A lysine projects from a helix of the target, a BolA family transcriptional regulator from Betaproteobacteria, placing a positive charge beside a histidine, several leucines and a neighbouring β-strand. An antibody Fv was varied against this protein by a script, and each mutant was compared with the parent sequence, meaning the best design up to that point. All structures and binding outcomes were computed, and none came from experiment.

Target sequence: MTPEFVQQLITDRLDATHVHVNGDGHHFYARIVSPRFEGLGLLARHRLVKDALKDVIDSGELHALSLEKTATPAEWAAQ

Starting Fv: VH: QVQLVESGGGVVQPGRSLRLSCAASGFTIRHSFQHWIRQSPGKGLEWVAIIFDDDAIFYYADSVKGRFTISRDNSKNTLYLQMNSLRAEDTAVYYCAKTLDNFDWVSFVFAVWGQGTTVTVSS VL: DIQMTQSPSTLSTSVGDRVTITCRASQSVTGDLAWYQQKPGKAPKLLIYKGNGLQSGVPSRFSGSGSGTEFTLTISSLQPDDFATYYCQQYFQGLTFGQGTKLEIK

The two are predicted to dock like this:
């Protein structure tokens, strides 16, 4: 599993407008911008990401993922 | 009775490492949200890290990213914070904390805190 | 990150008084705000979650109100045990605390 593959999964499954993923193949660090986060607090955003990646988490292919940022497009533009 | 007890603090030189432990009793840490929070005179209360209920997703404050690692050993009911490349600004009292659990949308509030363990980073 | 600003920094007051402490967020946190009480040498204690939810075991003289960017913690009739420092904390995006409000006896 590569950072680029994780980035593509997140982009496709969360309809993300901006995704940046770093990692070493086992531990990944993601910054995610998605309209799917609209109206959601941090816990709900985490659950949305976890549900979108459930198959690769459950299989163990994605060993660890740190969510450095979860933002809406509006939140991202305002920074 | 639900309890959290931190240990492993001490005085260390910059660039060194420490491992903090948080022993939990009265509940099982498996499948629950666990946090580290620190408090210093300069920065007040600062959230440091979370381990989520699936042990697969972690979130870190920008100030510690790449240097600190949160983990737990479910067989010992113990949470850990591995702190590498310590800096003077990491000097604080470190608390572990348990959130409101499992059936509550407010799992990012800290319902139970340990007593804290002090880390001093100075030359 | 979302900045949390408390006012006042220090409040001198008397037993029996009604006390109001304010917390402002640099951007909306919806209702994702908690209040903590901390006494010297002790860990913070949760008082209020989700802006207005009273934590179990917390006296009913404590209440929270507000949403979005402005929140208020109220103590309806101050008791001697209530002299402490109070912190707000947002958990909408990231996890950030206010700087604290110290409540002192006059």
């Amino acid at each position: 599993m590569t950072p680029e593959f994780v980035q593509q999964l997140i982009t496709d499954r969360l309809d993300a407008t901006h995704v940046h993923v770093n990692g070493d193949g086992h531990h990944f660090y993601a910054r995610i911008v998605s309209p799917r986060f609209e109206g959601l607090g941090l816990l709900a955003r985490h659950r949305l990401v976890k549900d979108a990646l459930k198959d690769v988490i459950d299989s163990g292919e994605l060993h660890a993922l740190s969510l450095e940022k979860t933002a809406t497009p509006a939140e991202w533009a305002a920074q | 009775q639900v309890q959290l007890v931190e240990s492993g603090g001490g005085v260390v030189q910059p660039g060194r490492s420490l491992r903090l432990s948080c022993a939990a009793s009265g509940f099982t840490i498996r499948h629950s949200f666990q946090h580290w929070i620190r408090q210093s005179p300069g920065k007040g209360l600062e959230w440091v890290a979370i381990i989520f209920d699936d042990d697969a997703i972690f979130y870190y404050a920008d100030s510690v990213k790449g240097r600190f690692t949160i983990s737990r050993d479910n067989s010992k009911n113990t949470l850990y914070l591995q702190m590498n490349s310590l800096r003077a600004e990491d000097t604080a009292v470190y608390y572990c904390a348990k959130t409101l659990d499992n059936f509550d949308w407010v799992s990012f509030v800290f319902a139970v805190w340990g007593q804290g363990t002090t880390v001093t980073v100075s030359s | 990150d979302i900045q949390m600003t408390q006012s006042p920094s220090t409040l001198s007051t008397s037993v029996g008084d009604r006390v109001t402490i304010t917390c402002r967020a640099s951007q909306s946190v919806t209702g994702d705000l908690a209040w903590y009480q901390q006494k010297p040498g002790k860990a913070p204690k949760l008082l209020i979650y989700k802006g207005n939810g009273l934590q179990s075991g917390v006296p009913s003289r404590f209440s929270g109100s507000g949403s979005g960017t402005e929140f208020t913690l109220t103590i309806s009739s101050l008791q001697p045990d209530d002299f402490a420092t109070y912190y707000c904390q947002q958990y909408f995006q990231g996890l950030t605390f206010g700087q604290g409000t110290k409540l002192e006896i006059k």

Numbering is sequential along each chain and follows no antibody scheme. Binder residues carry the prefix VH or VL, and all others belong to the target. The starting Fv could not be placed on the target with confidence.

## Mutant 1

VH F52H/VL F92R was predicted to bind far better than the starting Fv and became the parent sequence. A defined complex emerged, in which VH H52, in CDR-H2, lay against H46 and K50 and hydrogen-bonded to them, as a phenylalanine side chain cannot. VL R92, in CDR-L3, rested on G41 and formed a main-chain hydrogen bond with L42, although its charge sat close to that of R45. The contributions of the two substitutions could not be separated.

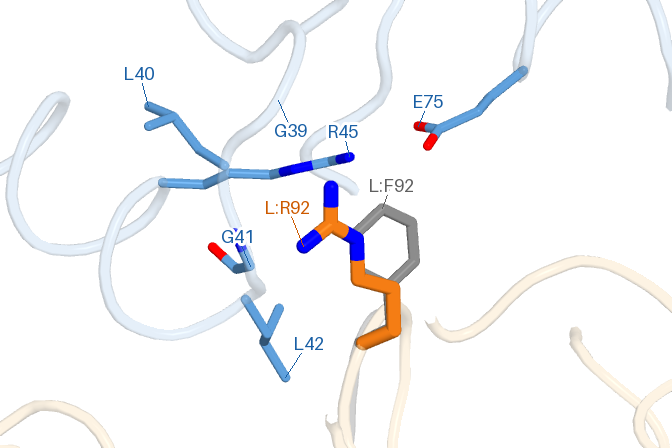
VL F92R beside G41, L42 and R45, with the old side chain in gray, the new in orange and target residues in blue. Dashes in these pictures mark polar contacts in a single prediction; the text counts only contacts that most of the models share.

## Mutant 2

VH F58H/VL G94D greatly underperformed in silico and was discarded. In the parent, VH F58 had covered H27, A64 and S66 while its backbone paired with L65 and L67 of the target strand; VL G94 had only grazed L42. The mutant had no reliable placement, perhaps because of the more polar ring, the new charge beside a leucine, or both.

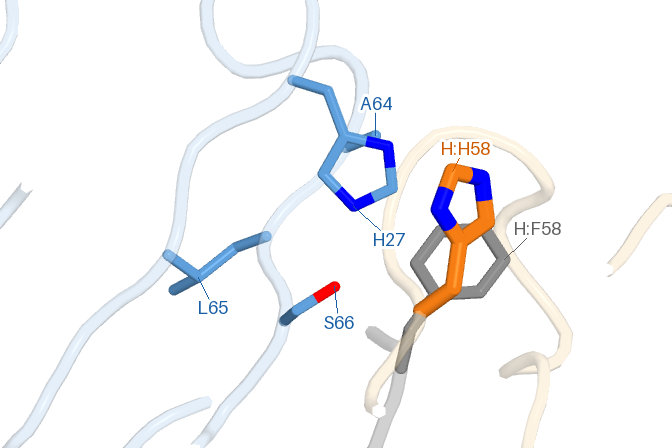
VH F58H, overlaid on the parent's pose, with H27, A64, L65 and S66.

## Mutant 3

With VH D54T/S107A, predicted binding was far weaker, and the parent sequence stood. VH D54 had formed a salt bridge with K50, whereas VH S107, in CDR-H3, had scarcely reached L43. Removal of the carboxylate seemed the likelier reason that no convincing complex remained, though neither substitution was tested alone.

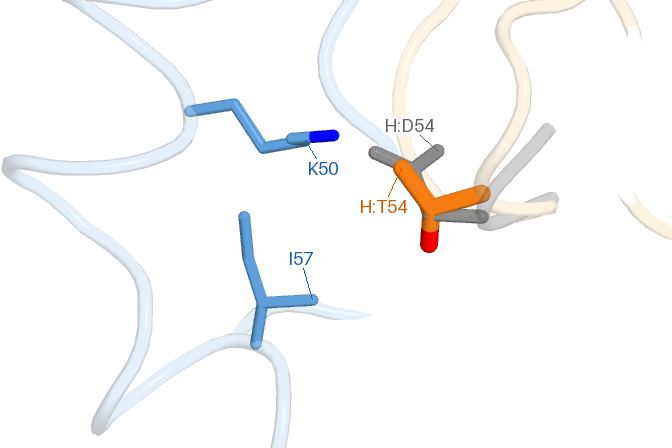
VH D54T near target K50 and I57.

## Mutant 4

VH I57F/VL R92W was predicted to bind far worse and was not retained. VH I57 had been seated among target K50, I57, L65 and L67, where a rigid aromatic ring may have been difficult to accommodate. The arginine against G41 was replaced at the same time, and without a dependable pose the loss could not be assigned to either change.

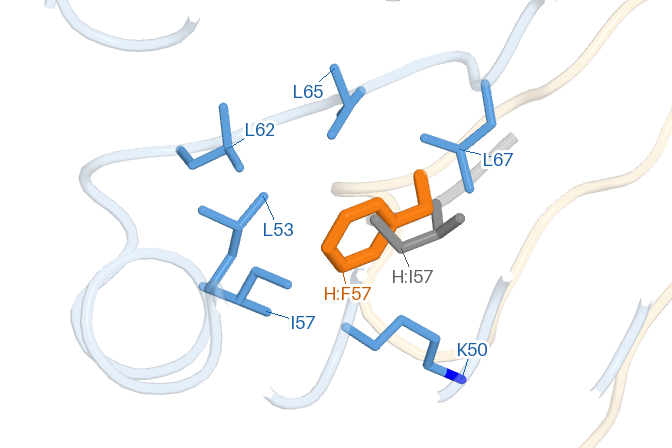
VH I57F, superposed on the parent's pose, among target K50, I57, L65 and L67.

## Mutant 5

VH I57M/D104G underperformed in silico by a wide margin, leaving the parent unchanged. Its orientation on the target was uncertain. Methionine kept VH position 57 hydrophobic but exchanged a branched side chain for a flexible one. VH D104 had made only glancing contact with L43, although glycine there might have loosened CDR-H3.

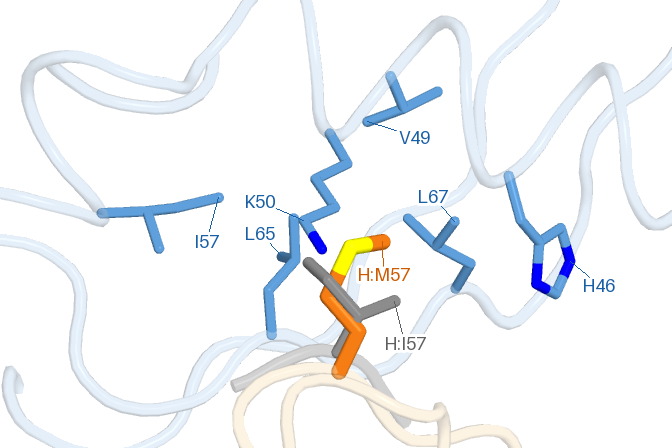
VH I57M with target H46, K50, I57, L65 and L67.

## Mutant 6

Predicted binding of VH H52Y/F58M/VL Q93S was weaker, and the mutant was set aside. In a shifted pose, VH Y52 kept the hydrogen bond to H46 and reached L43, but no longer hydrogen-bonded to K50. VH M58 preserved the strand pairing and the contact with A64 while losing H27 and S66. VL S93 gave up a marginal contact with E75. Reduced coverage of the strand was one plausible cause.

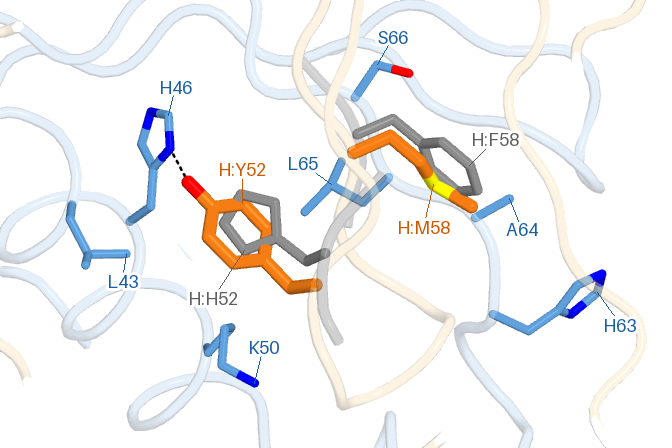
VH H52Y/F58M with L43, H46, K50, A64 and S66.

## Mutant 7

VH H52N/VL R92T was predicted to bind much worse than the parent sequence, which was kept. No trustworthy complex was obtained. Both replacements can form hydrogen bonds, but their smaller side chains may have supplied too little of the packing that VH H52 had made with H46 and K50, and VL R92 with G41.

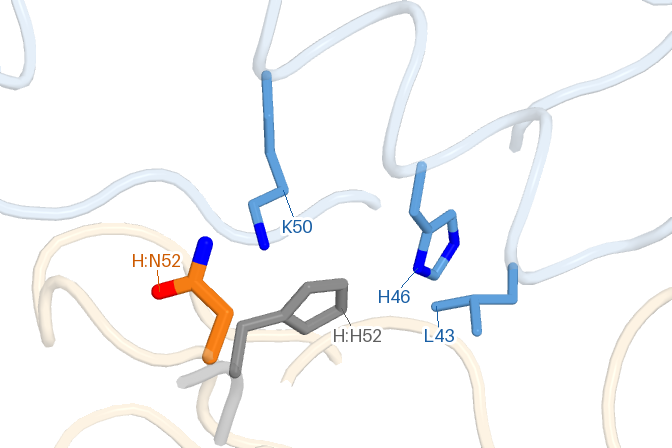
VH H52N, laid onto the parent's pose, beside L43, H46 and K50.

## Mutant 8

VH H52Y/A56V outperformed the parent in silico, and both substitutions were carried forward. VH A56 had contributed only a backbone hydrogen bond with L65. Valine retained this and added packing against target I57, L62 and H63. VH Y52 still lay against H46 and hydrogen-bonded to it, but lost the histidine's contacts with K50. The gain may have come from filling a largely hydrophobic recess, although valine was not tested separately.

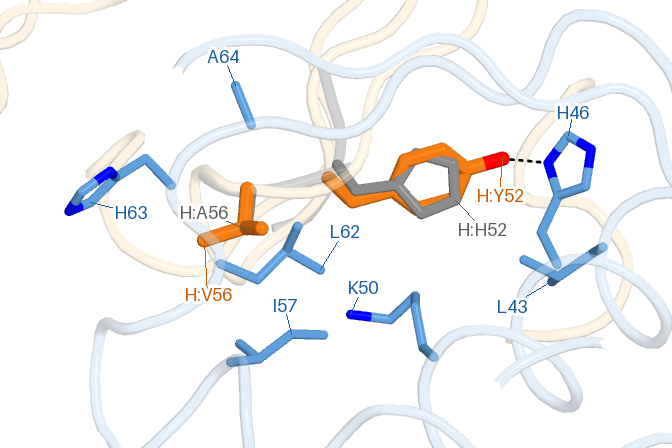
VH H52Y/A56V with target H46, K50, I57, L62 and H63.

## Mutant 9

For VH F33D/I57L/VL R92W, predicted binding was far stronger, making it the new parent sequence. VL W92 spread across G39, L40 and G41 and kept the main-chain bond with L42, while the arginine's hydrogen bond to G39 was lost. Glycines leave the backbone exposed, which may suit a broad, flat indole. The adjacent VL Q93 gained a hydrogen bond to the L40 backbone.

The VH contacts did not explain the improvement: VH D33, in CDR-H1, lost the phenylalanine's contact with L43, and VH L57 retained only K50 and L65. Since VL R92W had also appeared in mutant 4, that earlier loss probably reflected VH I57F or the different background.

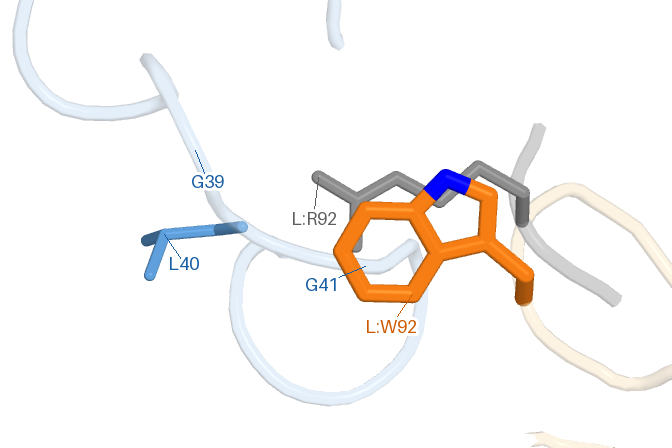
VL R92W against G39, L40 and G41.

## Mutant 10

VH D55K/D104Q was predicted to bind worse and was dropped. Either residue at VH position 55 merely brushed H63. VH D104 had by now acquired a backbone hydrogen bond to R47, whereas glutamine made no persistent contact. That loss may have mattered, as might the reversal of charge in a loop facing a basic helix.

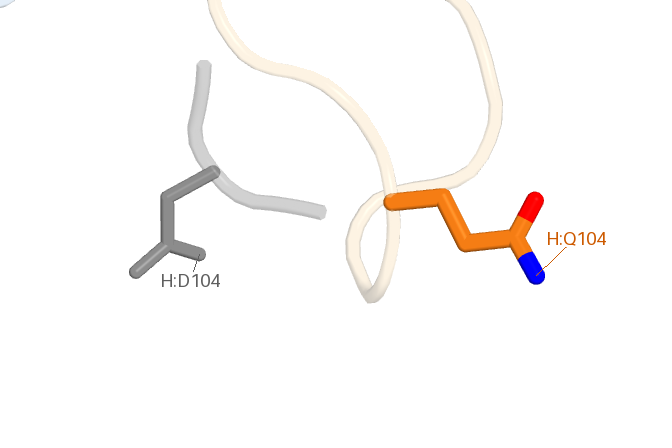
VH D104Q, with the parent laid onto the mutant's pose and no target residue near enough to be drawn.

## Mutant 11

VH Y52D/V56I severely underperformed in silico, so the parent was retained. The mutant could not be positioned reliably. Aspartate removed the ring that had lain against H46, and isoleucine added bulk where valine already met target I57, L62, H63 and A64. Either change could have unsettled CDR-H2.

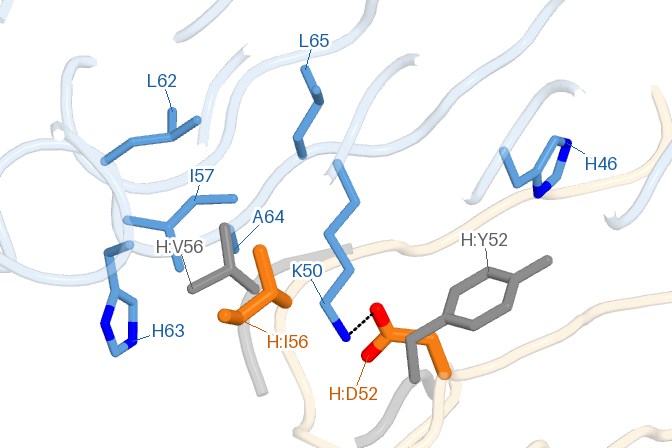
VH Y52D/V56I with target H46, K50, I57, L62 and H63.

## Mutant 12

VH D53N/V56I gave much weaker predicted binding and was rejected. VH D53 had formed a salt bridge with K50, which the similarly sized but neutral asparagine hardly touched. VH I56 kept most of the valine's contacts, losing A64, and VH L57 gained contact with L67. The missing charge offered a simple explanation, but isoleucine, also present in mutant 11, could have contributed.

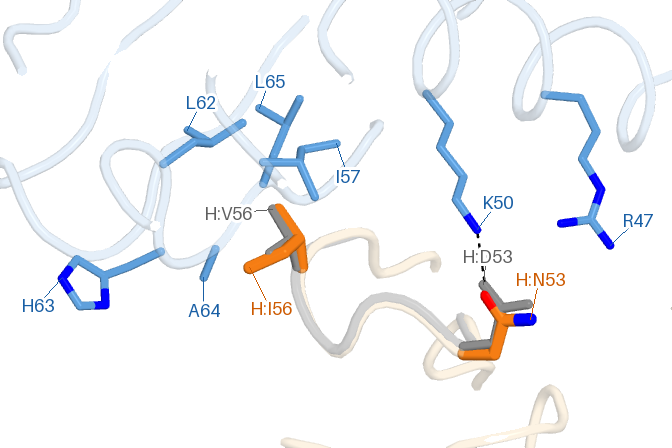
VH D53N/V56I with target R47, K50, I57, L62 and H63.

## Mutant 13

VH W105E/V106G was predicted to bind better and replaced the parent sequence. Both original CDR-H3 residues had only skimmed L43; glutamate did likewise, and glycine made no lasting contact. Direct contacts therefore did not account for the gain. An added negative charge near the basic helix, or an altered loop conformation, remained conjecture.

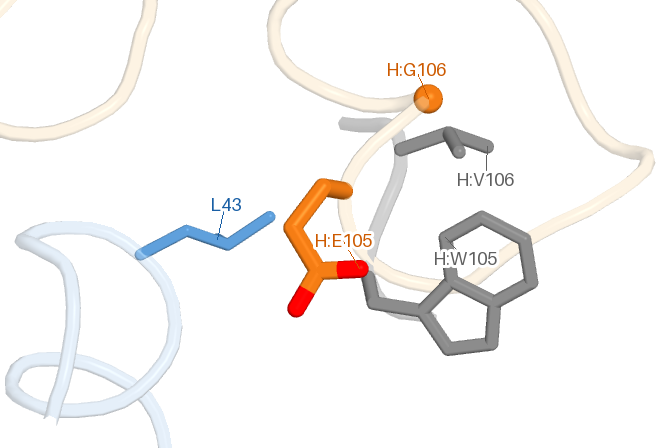
VH W105E/V106G near L43.

## Mutant 14

With VH D54N/F58M/VL Q93G, predicted binding was far weaker, and none of the substitutions was kept. VH N54 lost the salt bridge to K50 and lay against target I57 instead. VH M58 held the strand pairing and H27, but not A64 or S66. VL G93 gave up the glutamine's hydrogen bond to L40 and its packing against G41, and VH Y52 parted from L43. New contacts of VH L57 with L67, VH Y60 with S66 and VH K65 with the E68 backbone apparently did not compensate.

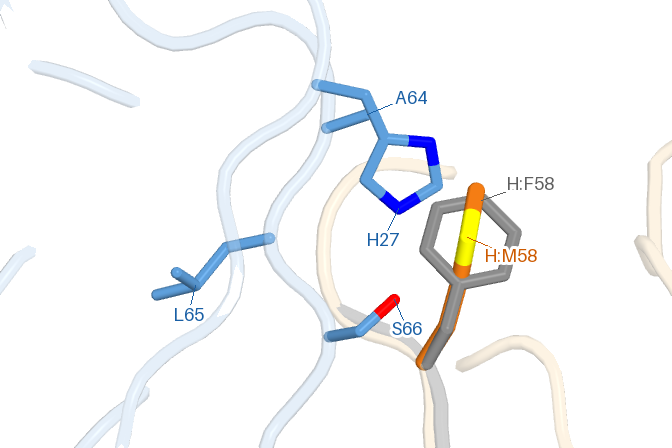
VH F58M with H27, A64, L65 and S66.

## Mutant 15

VH D104S/VL Q93S underperformed in silico and was not adopted. VH S104 lacked the backbone hydrogen bond to R47. VL S93, presumably too short to reach the L40 backbone, also left G41 and only grazed L42. The framework residue VH K65 moved away from the like-charged R31 and bonded to the E68 backbone, seemingly without offsetting these losses.

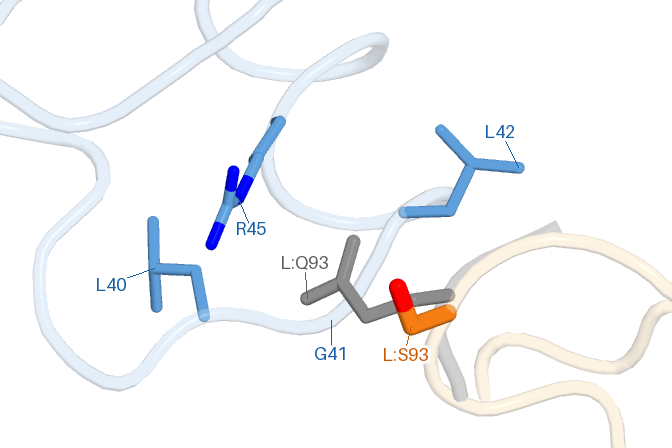
VL Q93S beside L40, G41, L42 and R45.

## Mutant 16

VH D55H/L57G/F58L was predicted to bind far worse, and the parent sequence remained. No well-defined complex was found. VH D55 had been peripheral, but glycine removed the side chain lying against K50 and L65, and leucine replaced the ring over H27, A64 and S66. Together these changes probably weakened the segment that paired with the target strand.

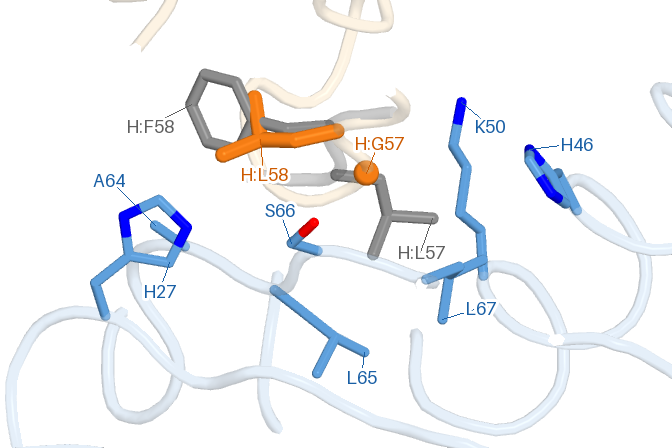
VH L57G/F58L with H27, K50, A64, L65 and S66.

## Mutant 17

Predicted binding of VH F58I/D104S was weaker, so it too was discarded. VH I58 maintained the backbone bonds with L65 and L67 but lost the packing against H27, A64 and S66. Here VH S104 kept the backbone bond to R47, and VH S107 gained packing against L43. The pattern pointed to the missing ring, suggesting that strand pairing supplied only part of the contribution of VH F58.

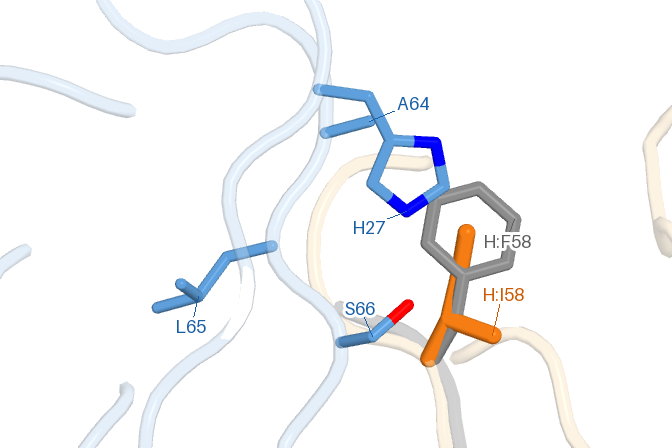
VH F58I with H27, A64, L65 and S66.

## Mutant 18

VH D104G/VL Q93S underperformed the parent in silico and was not carried forward. VH G104 lost the hydrogen bond to R47, retaining only faint contact with it and with L43. VL S93 again relinquished L40 and G41, and VH Y52 no longer lay against L43. The result resembled mutant 15 and likewise could not distinguish between the two positions.

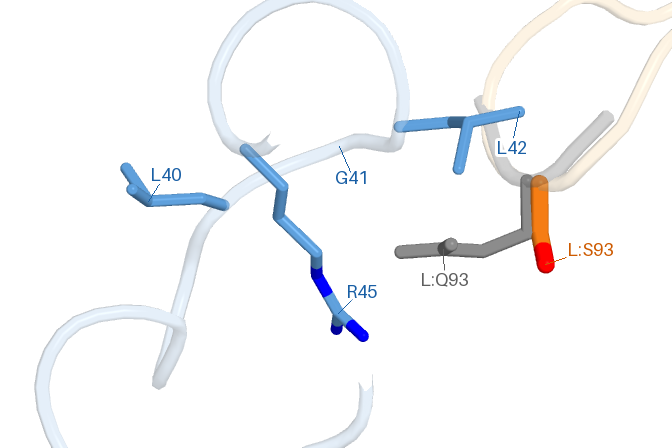
VL Q93S with L40, G41, L42 and R45.

## The preferred design and its interface

The best design overall was mutant 13, which had a confidently modelled interface and was predicted to bind far better than the starting Fv. It carried VH F33D/F52Y/A56V/I57L/W105E/V106G and VL F92W.

Final Fv: VH: QVQLVESGGGVVQPGRSLRLSCAASGFTIRHSDQHWIRQSPGKGLEWVAIIYDDDVLFYYADSVKGRFTISRDNSKNTLYLQMNSLRAEDTAVYYCAKTLDNFDEGSFVFAVWGQGTTVTVSS VL: DIQMTQSPSTLSTSVGDRVTITCRASQSVTGDLAWYQQKPGKAPKLLIYKGNGLQSGVPSRFSGSGSGTEFTLTISSLQPDDFATYYCQQYWQGLTFGQGTKLEIK

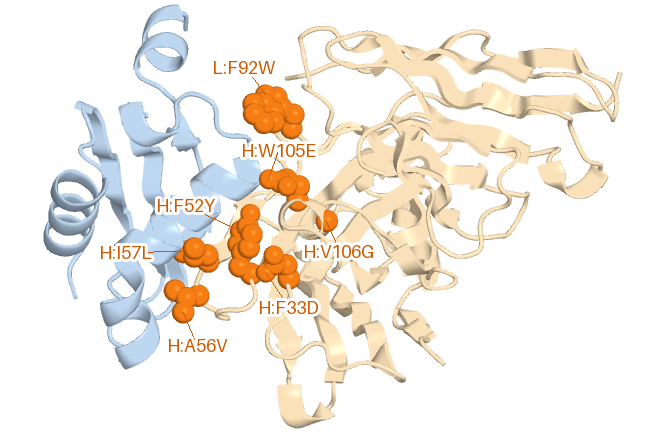
The final complex, with the target in pale blue, the binder in pale orange and side chains that differ from the start as orange spheres.

Because substitutions were always made in combination, the preferences at individual positions remained inferences. Above all, the predictions favored a CDR-H2 whose backbone paired with the target strand at L65 and L67, supported by closely fitting hydrophobic side chains. These were valine at VH 56, a branched aliphatic residue such as leucine at VH 57, and phenylalanine at VH 58. Along the helix, they favored a hydrogen-bonding ring at VH 52 against H46, aspartates at VH 53 and 54 to meet K50, and retention of VH D104, whose backbone engaged R47. VH Y59 and VH F108 covered the surface around L42 but were never varied. At the glycine-containing loop, the preferred pair was a broad tryptophan at VL 92 and a glutamine at VL 93 long enough to reach the L40 backbone.

The predictions disfavored designs that neutralized the aspartates facing K50, removed the ring at VH 52, replaced VH F58 or shortened VL Q93. The same held for those with isoleucine at VH 56, or with phenylalanine, methionine or glycine at VH 57.